Researcher: The target is large ribosomal subunit protein uL23, from the Microgenomates group.

Target sequence: MNRIILKPLITEKSMKEAALGRFTFAVAPGSNKNEIAQAVAAAFKVKPIKVQTITVPGKTKRAGRTRQQTTSQPWKKAIVTLEKGQKIDLFDVTEGHPEHGEGSHK

Starting minibinder: GEEFPMRASERYLEDFAYFFLDEGDGVLDDIEQEVWWEDGFIWVRPDYRASRRQKRLIRRILREFNRRINQ

Folding the sequences together gives this model.
């Protein structure tokens, strides 16, 4: 199987979105919404009901005299909405597992 | 296709991306779009299938986000 899901994108904003049932990943730039949904379903054993994508095109410009390459590589962000009641644990850092939580557990 | 700019600092690109997807939910589901920052602007380029209604929504989303970051 081609690698579609590259990594979870974990930021304060993506974690807030995860609380609303929307989970954010970096995905292969050539992937489409159907491929992303299938990859997420297979990888995390969940049912995606909606996939939204934003492609950030790469910007490559060689600086003149220095020839130093400053590259913004193309990447695609996928926001995957799951069926109600499903979660992906990678985004659960605020309540989380005891090893990642802030803490007090009764 | 068409490209729709909004003057903004690059720091707003990620916030805009989430705002755009939320505001376009339901209406923009059947098209793809590129969103990026270049030379002082956030840009949106929907694919060629975008309808006039969808393009109007994209412009509205840009205008509303611009209002938010300037207030």
């Amino acid at each position: 199987m081609n690698r579609i899901i590259l990594k979870p994108l974990i930021t304060e904003k993506s974690m807030k979105e995860a609380a609303l049932g929307r989970f954010t990943f970096a995905v292969a730039p050539g992937s489409n919404k159907n491929e992303i949904a299938q990859a997420v379903a297979a990888a995390f054993k969940v049912k995606p009901i909606k996939v939204q994508t934003i492609t950030v095109p790469g910007k490559t410009k060689r600086a003149g005299r220095t020839r130093q390459q400053t590259t913004s590589q193309p990447w695609k962000k996928a926001i995957v909405t799951l069926e109600k009641g499903q979660k992906i644990d990678l985004f659960d850092v605020t309540e989380g597992h005891p090893e990642h939580g802030e803490g007090s557990h009764k | 296709g068409e490209e729709f700019p909004m003057r903004a600092s690059e720091r707003y690109l990620e916030d805009f991306a989430y705002f755009f997807l939320d505001e376009g939910d339901g209406v923009l589901d059947d098209i793809e779009q590129e969103v990026w920052w270049e030379d002082g602007f956030i840009w949106v380029r929907p694919d060629y299938r975008a309808s006039r209604r969808q393009k109007r929504l994209i412009r509205r989303i840009l205008r509303e986000f611009n209002r938010r970051i300037n207030q």

Every structure and binding outcome here comes from computation, not measurement.

What does Ile31Gln/Trp36Phe do to the binder?

Modeller: These loop and strand 2 positions have no assignable contacts, because the starting design, our baseline, has no reliable placement on the target. The mutant is predicted to bind more weakly. It also lacks a dependable pose, leaving the cause unclear.

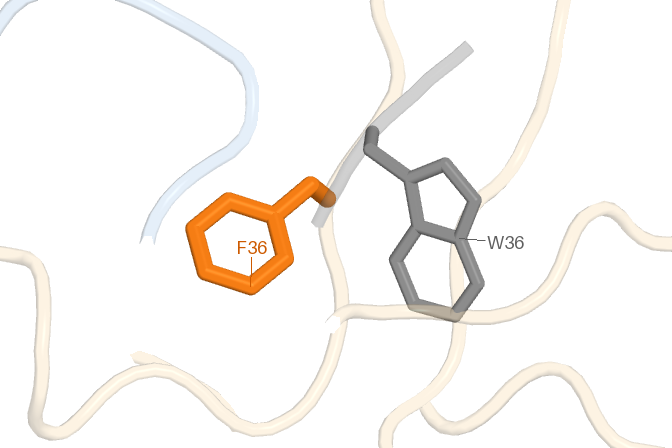
Trp36Phe, with the old binder overlaid on the new pose and no target residue near enough to draw; close-ups show old side chains gray, new ones orange and target residues blue. Only one of the repeated predictions is pictured each time, with dashes for its possible hydrogen bonds; the discussion ignores those that don't recur across predictions.

Researcher: What about Asp15Gln/Gln33Phe, in helix 1 and strand 2?

Modeller: The calculation disfavors it. Removing a charge and adding an aromatic ring leaves the placement uncertain.

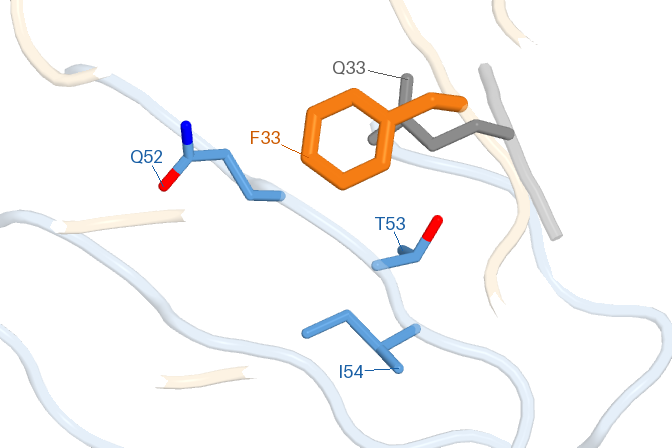
Gln33Phe, with target Gln52, Thr53 and Ile54.

Researcher: And Tyr18His/Asp39Glu, in helix 1 and a loop?

Modeller: Predicted binding is about the same, so the baseline stays. His18 does settle against target Lys13, Glu17 and Ile79, while Glu39 finds no lasting partner.

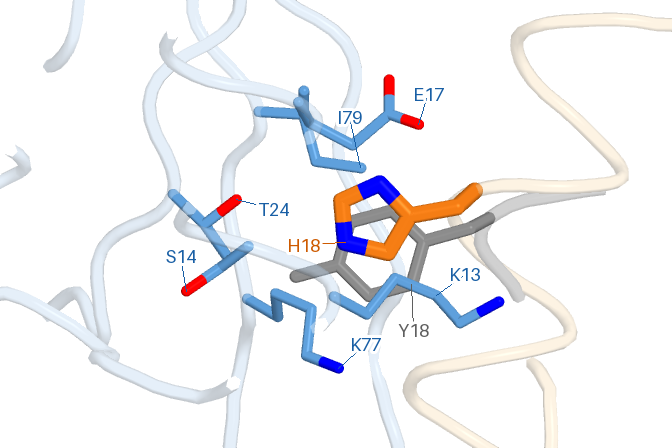
Tyr18His, with target Lys13, Glu17, Thr24 and Ile79.

Researcher: Leu21Gln/Val35Ala makes helix 1 and strand 2 less hydrophobic. What follows?

Modeller: The prediction is essentially unchanged. With the pose unresolved, this says little about either side chain.

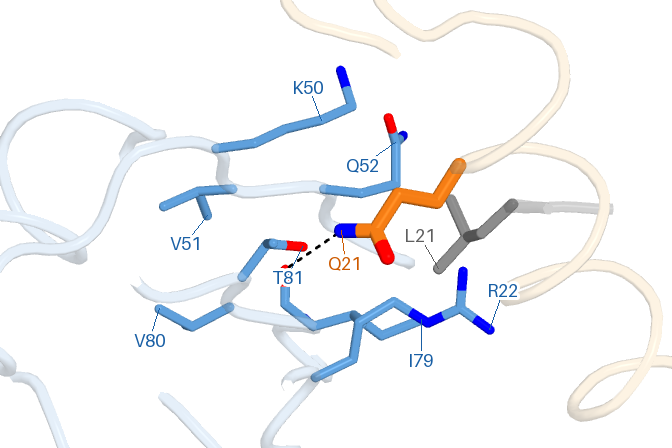
Leu21Gln, with target Arg22, Gln52 and Ile79.

Researcher: How about Leu28Arg/Val35Phe, in a loop and strand 2?

Modeller: The predicted effect is negative. The swaps add charge and bulk, but no trustworthy contacts explain the loss.

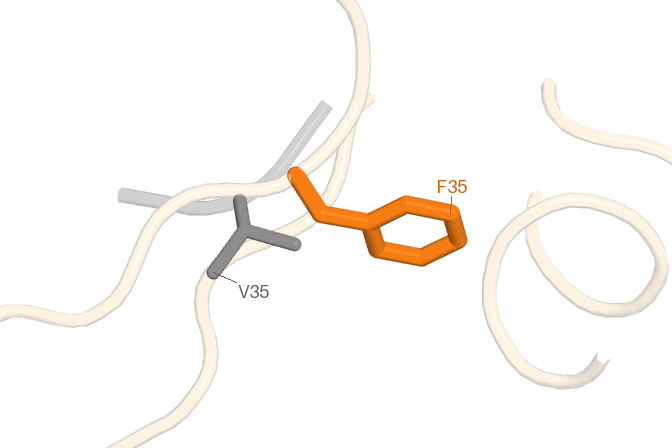
Val35Phe, with the old binder overlaid on the new pose and no target residue within drawing range.

Researcher: Asp22Tyr/Glu34Leu replaces acids in helix 1 and strand 2. How does it fare?

Modeller: It is less likely to bind, by the model. Where the new side chains would meet the target remains unclear.

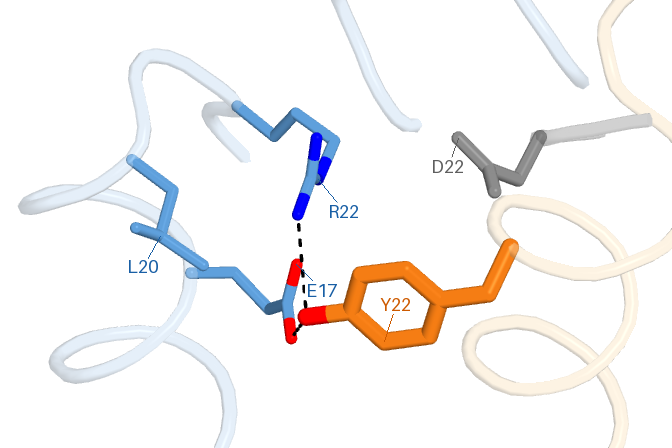
Asp22Tyr, with target Glu17, Leu20 and Arg22.

Researcher: And Asp29Gln/Trp36Tyr, in a loop and strand 2?

Modeller: This mutant is predicted to bind more weakly, again without a pose firm enough to suggest why.

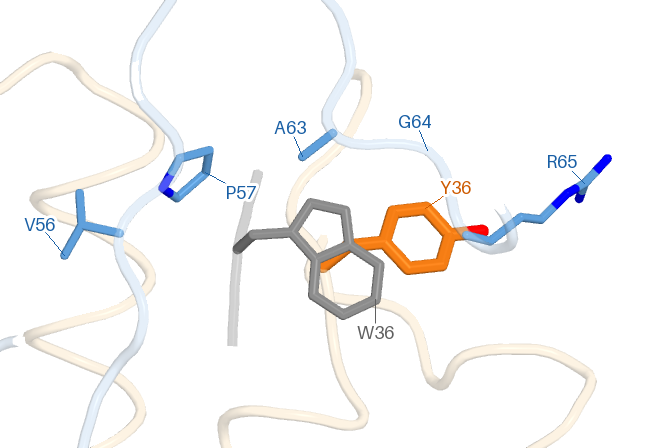
Trp36Tyr, with target Val56, Pro57 and Arg65.

Researcher: What about Gln33Val/Asn66Leu, in strand 2 and helix 2?

Modeller: The predicted effect is neutral. Trading these amides for hydrophobic groups leaves the binder's position unsettled.

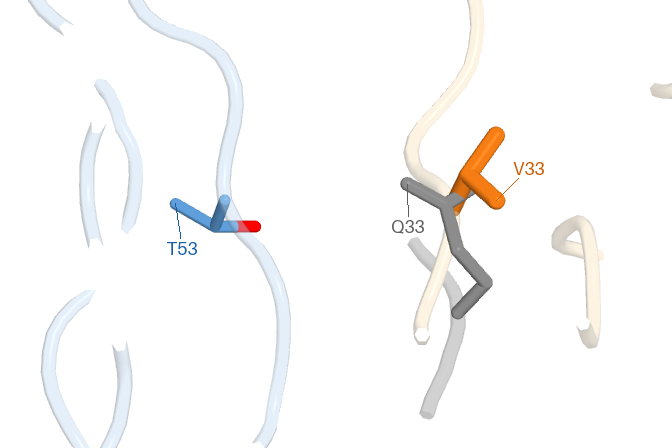
Gln33Val, with target Thr53.

Researcher: And Gln33Leu/Tyr48Glu, in strand 2 and a loop, still on the starting design?

Modeller: It is predicted to bind far more tightly and becomes the baseline. Leu33 forms a backbone-to-backbone hydrogen bond with target Thr55, suggesting strand pairing, while Glu48 has no stable target contact. That bond doesn't require leucine, so the benefit may be indirect, and neither swap can take sole credit.

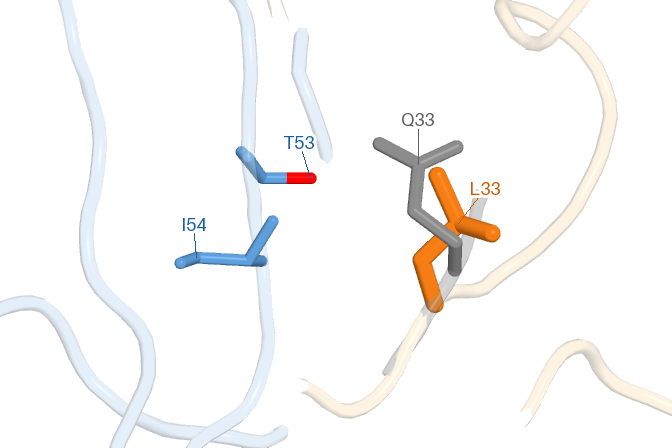
Gln33Leu, with target Thr53 and Ile54.

Researcher: What does Ala17Glu/Asn70Gln do from there?

Modeller: Ala17, in helix 1, only grazes target Ile54 and Lys77; Asn70, in helix 2, has no persistent contact. The mutant is strongly favored by the calculation, and both swaps join the baseline. The binder's Glu17 lies against both target residues and forms a salt bridge with Lys77, while Gln70 stays unengaged. Glutamate's reach and charge are the likely explanation, though that swap isn't tested alone.

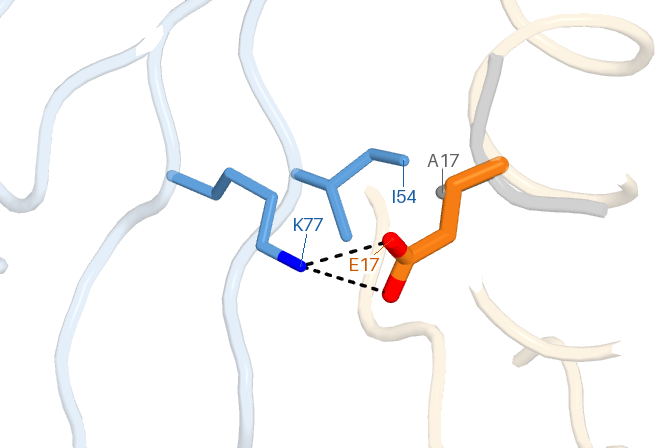
Ala17Glu, with target Ile54 and Lys77.

Researcher: What happens with Glu17Ser/Glu38Pro?

Modeller: Binder Glu17 holds those contacts, and Glu38, in strand 2, brushes target Lys61. The predicted effect is strongly negative. Ser17 touches target Lys77 without a salt bridge, and Pro38 has no steady partner. The binder shifts: its Asp29 engages target Lys50 and Gln52, but its Leu21 loses a backbone hydrogen bond to Gln52 and packing against Ile54. Both the lost charge and proline's tendency to disrupt strands could contribute.

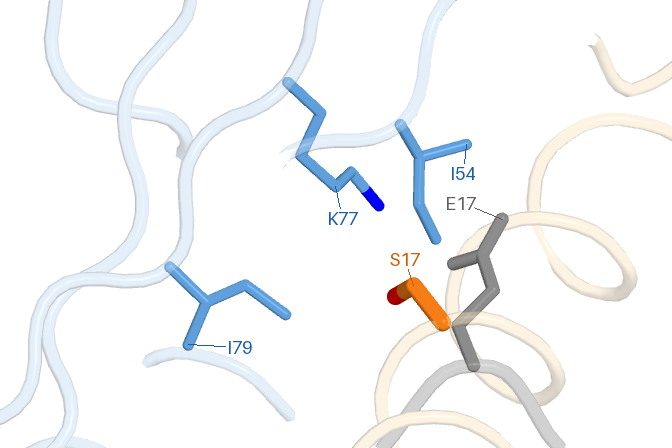
Glu17Ser, with target Ile54, Lys77 and Ile79.

Researcher: And Glu14Arg/Asp39Ile?

Modeller: Glu14, in helix 1, hydrogen-bonds to target Thr11 and rests against it and Lys13. The binder's loop residue Asp39 skims target Lys61. The calculation disfavors this mutant. Arg14 keeps the Lys13 contact but loses Thr11 and brings positive charge near target Lys77, probably causing repulsion. Ile39 makes no lasting contact.

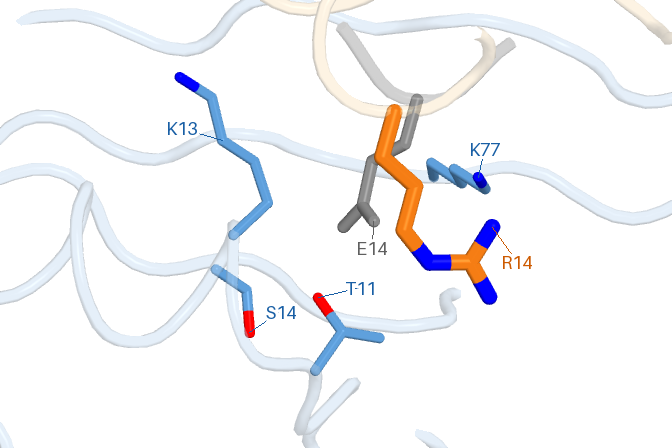
Glu14Arg, with target Thr11, Lys13 and Lys77.

Researcher: How about Leu21Arg/Arg45Tyr?

Modeller: Leu21, in helix 1, nestles against target Gln52, Ile54 and Ile79, with a backbone hydrogen bond to Gln52. Arg45, in binder strand 3, just reaches target Pro57. The mutant is predicted to bind more weakly. Arg21 keeps leucine's contacts and adds a hydrogen bond to target Thr53's backbone; Tyr45 grazes target Lys61, and binder Asp15 gains packing against target Lys13. However, Arg21 sits near target Lys33, and repulsion may outweigh those additions.

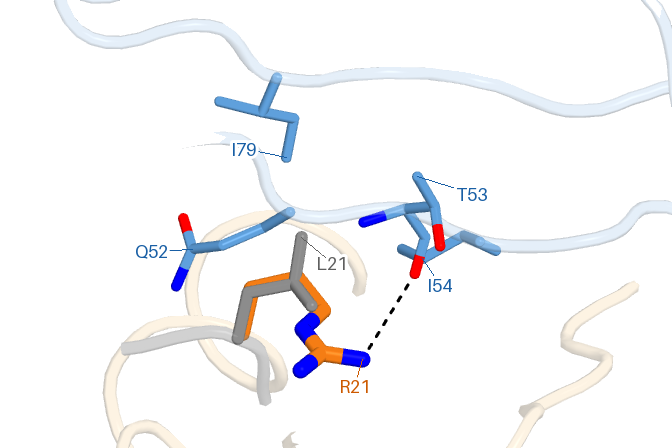
Leu21Arg, with target Gln52, Thr53, Ile54 and Ile79.

Researcher: What about Glu17Val/Trp36Val?

Modeller: Binder Glu17 spans target Ile54 and Lys77, while Trp36 leans on target Pro57. The mutant is far less likely to bind, by the model. Val17 retains Ile54 and Val36 retains Pro57, but the Lys77 salt bridge disappears. Hydrophobic contact alone seems insufficient at position 17, although shrinking Trp36 may also cost something.

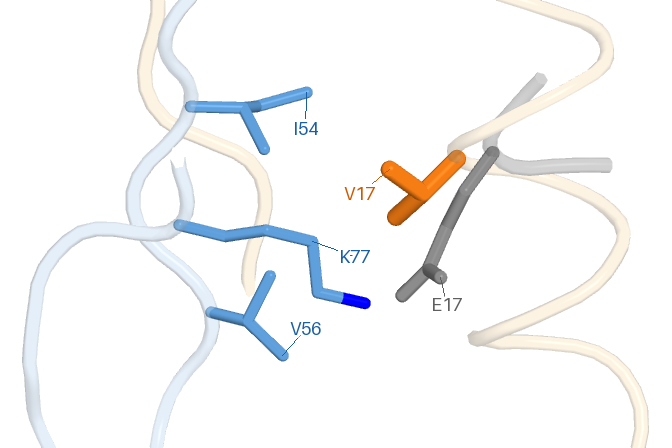
Glu17Val, with target Ile54, Val56 and Lys77.

Researcher: And Asp22Gln/Trp36Ile?

Modeller: Asp22 forms a salt bridge with target Arg22, and Trp36 has that proline contact. The predicted effect is negative. Gln22 only brushes target Arg22 and Gln52, while Ile36 still meets Pro57. The missing charge pair is a plausible cause, inseparable here from losing tryptophan's broad ring.

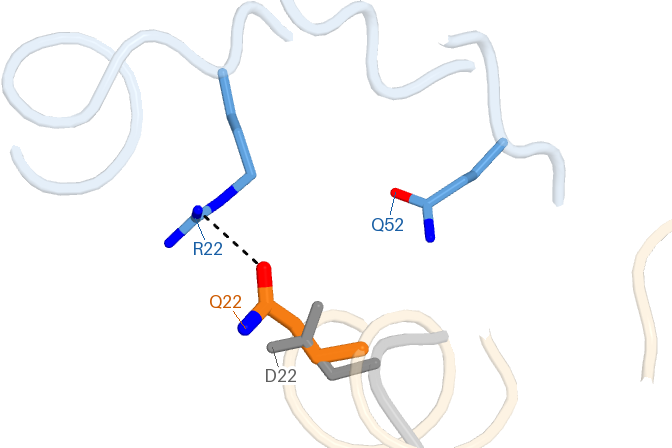
Asp22Gln, with target Arg22 and Gln52.

Researcher: What does Glu14Gln/Glu34Tyr do?

Modeller: Glu14 contacts target Thr11 and Lys13, and Glu34 lies along target Thr55 and Pro57. Predicted binding is about level, so the baseline stands. Both replacements preserve those contacts, including the Thr11 hydrogen bond, and binder Glu32 gains a hydrogen bond to target Thr55. Neither replaced charge appears essential.

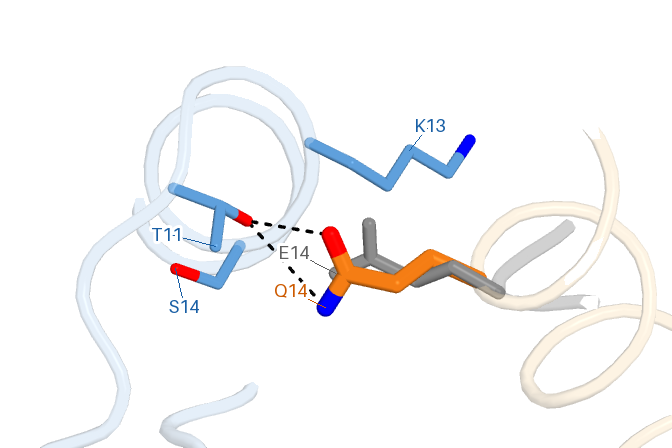
Glu14Gln, with target Thr11, Lys13 and Ser14.

Researcher: And Glu14Asp/Tyr18His?

Modeller: A helical turn from Glu14 and its contacts, Tyr18 sits against target Lys13, Glu17 and Ile79 and hydrogen-bonds to Thr24. The mutant is strongly disfavored by the calculation. Asp14 keeps the Thr11 hydrogen bond and gains a salt bridge with target Lys77, but loses its packing. His18 loses Ile79 and Thr24. The shorter side chains probably fill this surface less well. The earlier mutant carrying Tyr18His may have been neutral because its baseline had no settled interface to lose.

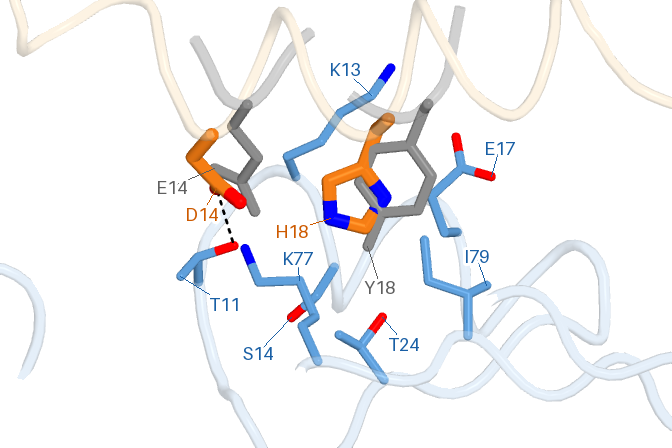
Glu14Asp/Tyr18His, with target Thr11, Lys13, Glu17, Thr24, Lys77 and Ile79.

Researcher: How about Glu17Ser/Asp25Gln?

Modeller: Binder Glu17 and loop residue Asp25 form salt bridges with target Lys77 and Lys50, respectively. The mutant is predicted to bind much more weakly. Ser17 scarcely reaches target Ile54 and Lys77, while Gln25 touches and hydrogen-bonds to Lys50. Binder Asp15 gains packing against target Lys13, apparently too little to offset losing both bridges.

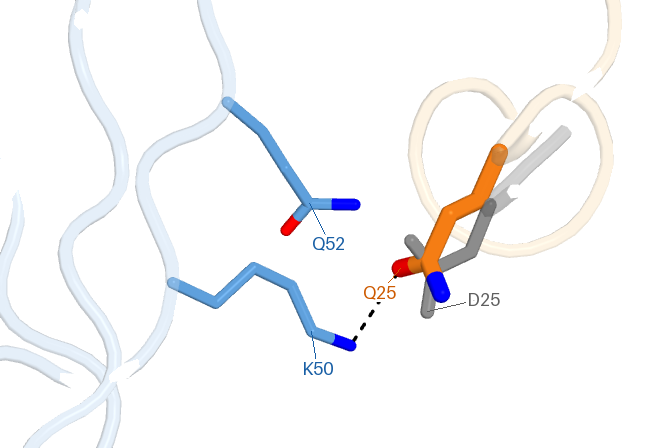
Asp25Gln, with target Lys50 and Gln52.

Researcher: Which design comes out best overall?

Modeller: The one carrying Ala17Glu/Gln33Leu/Tyr48Glu/Asn70Gln. It is predicted to bind far more tightly than the start, with a confidently modelled interface.

Final sequence: GEEFPMRASERYLEDFEYFFLDEGDGVLDDIELEVWWEDGFIWVRPDERASRRQKRLIRRILREFNRRIQQ

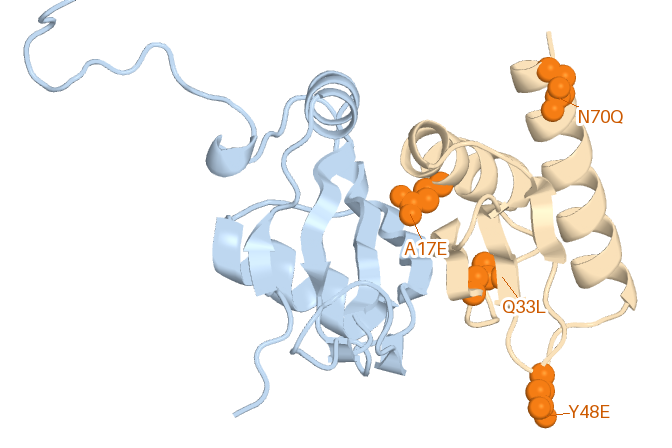
The final complex, with the target pale blue, the binder pale orange and side chains that differ from the start as orange spheres.

Researcher: What does this target want from a binder?

Modeller: The predictions favor a helix and a strand laid against it, with acids facing its basic residues. On binder helix 1, they favor glutamate at 17 for target Ile54 and Lys77, tyrosine at 18 to reach target Thr24 and Ile79, and leucine at 21 against both isoleucines. Position 14 appears to accept glutamate or glutamine, long enough to both pack and hydrogen-bond at target Thr11.

On the strand, binder Leu33 and Val35 pair with target Thr55 through the backbone, Val35 meets target Ile54, and Glu34 and Trp36 cover target Pro57. Tyrosine seems tolerated at 34. Binder Asp15, Asp22, Asp25 and Glu32 form modelled salt bridges with target Lys13, Arg22, Lys50 and Lys76, respectively, and binder Asp29 makes a backbone hydrogen bond with target Lys33.

The predictions argue against arginine at 14 or 21, neutralizing 17, 22 or 25, shrinking 18 or 36, and proline in strand 2. Because every mutant pairs two swaps, each single-position preference remains an inference.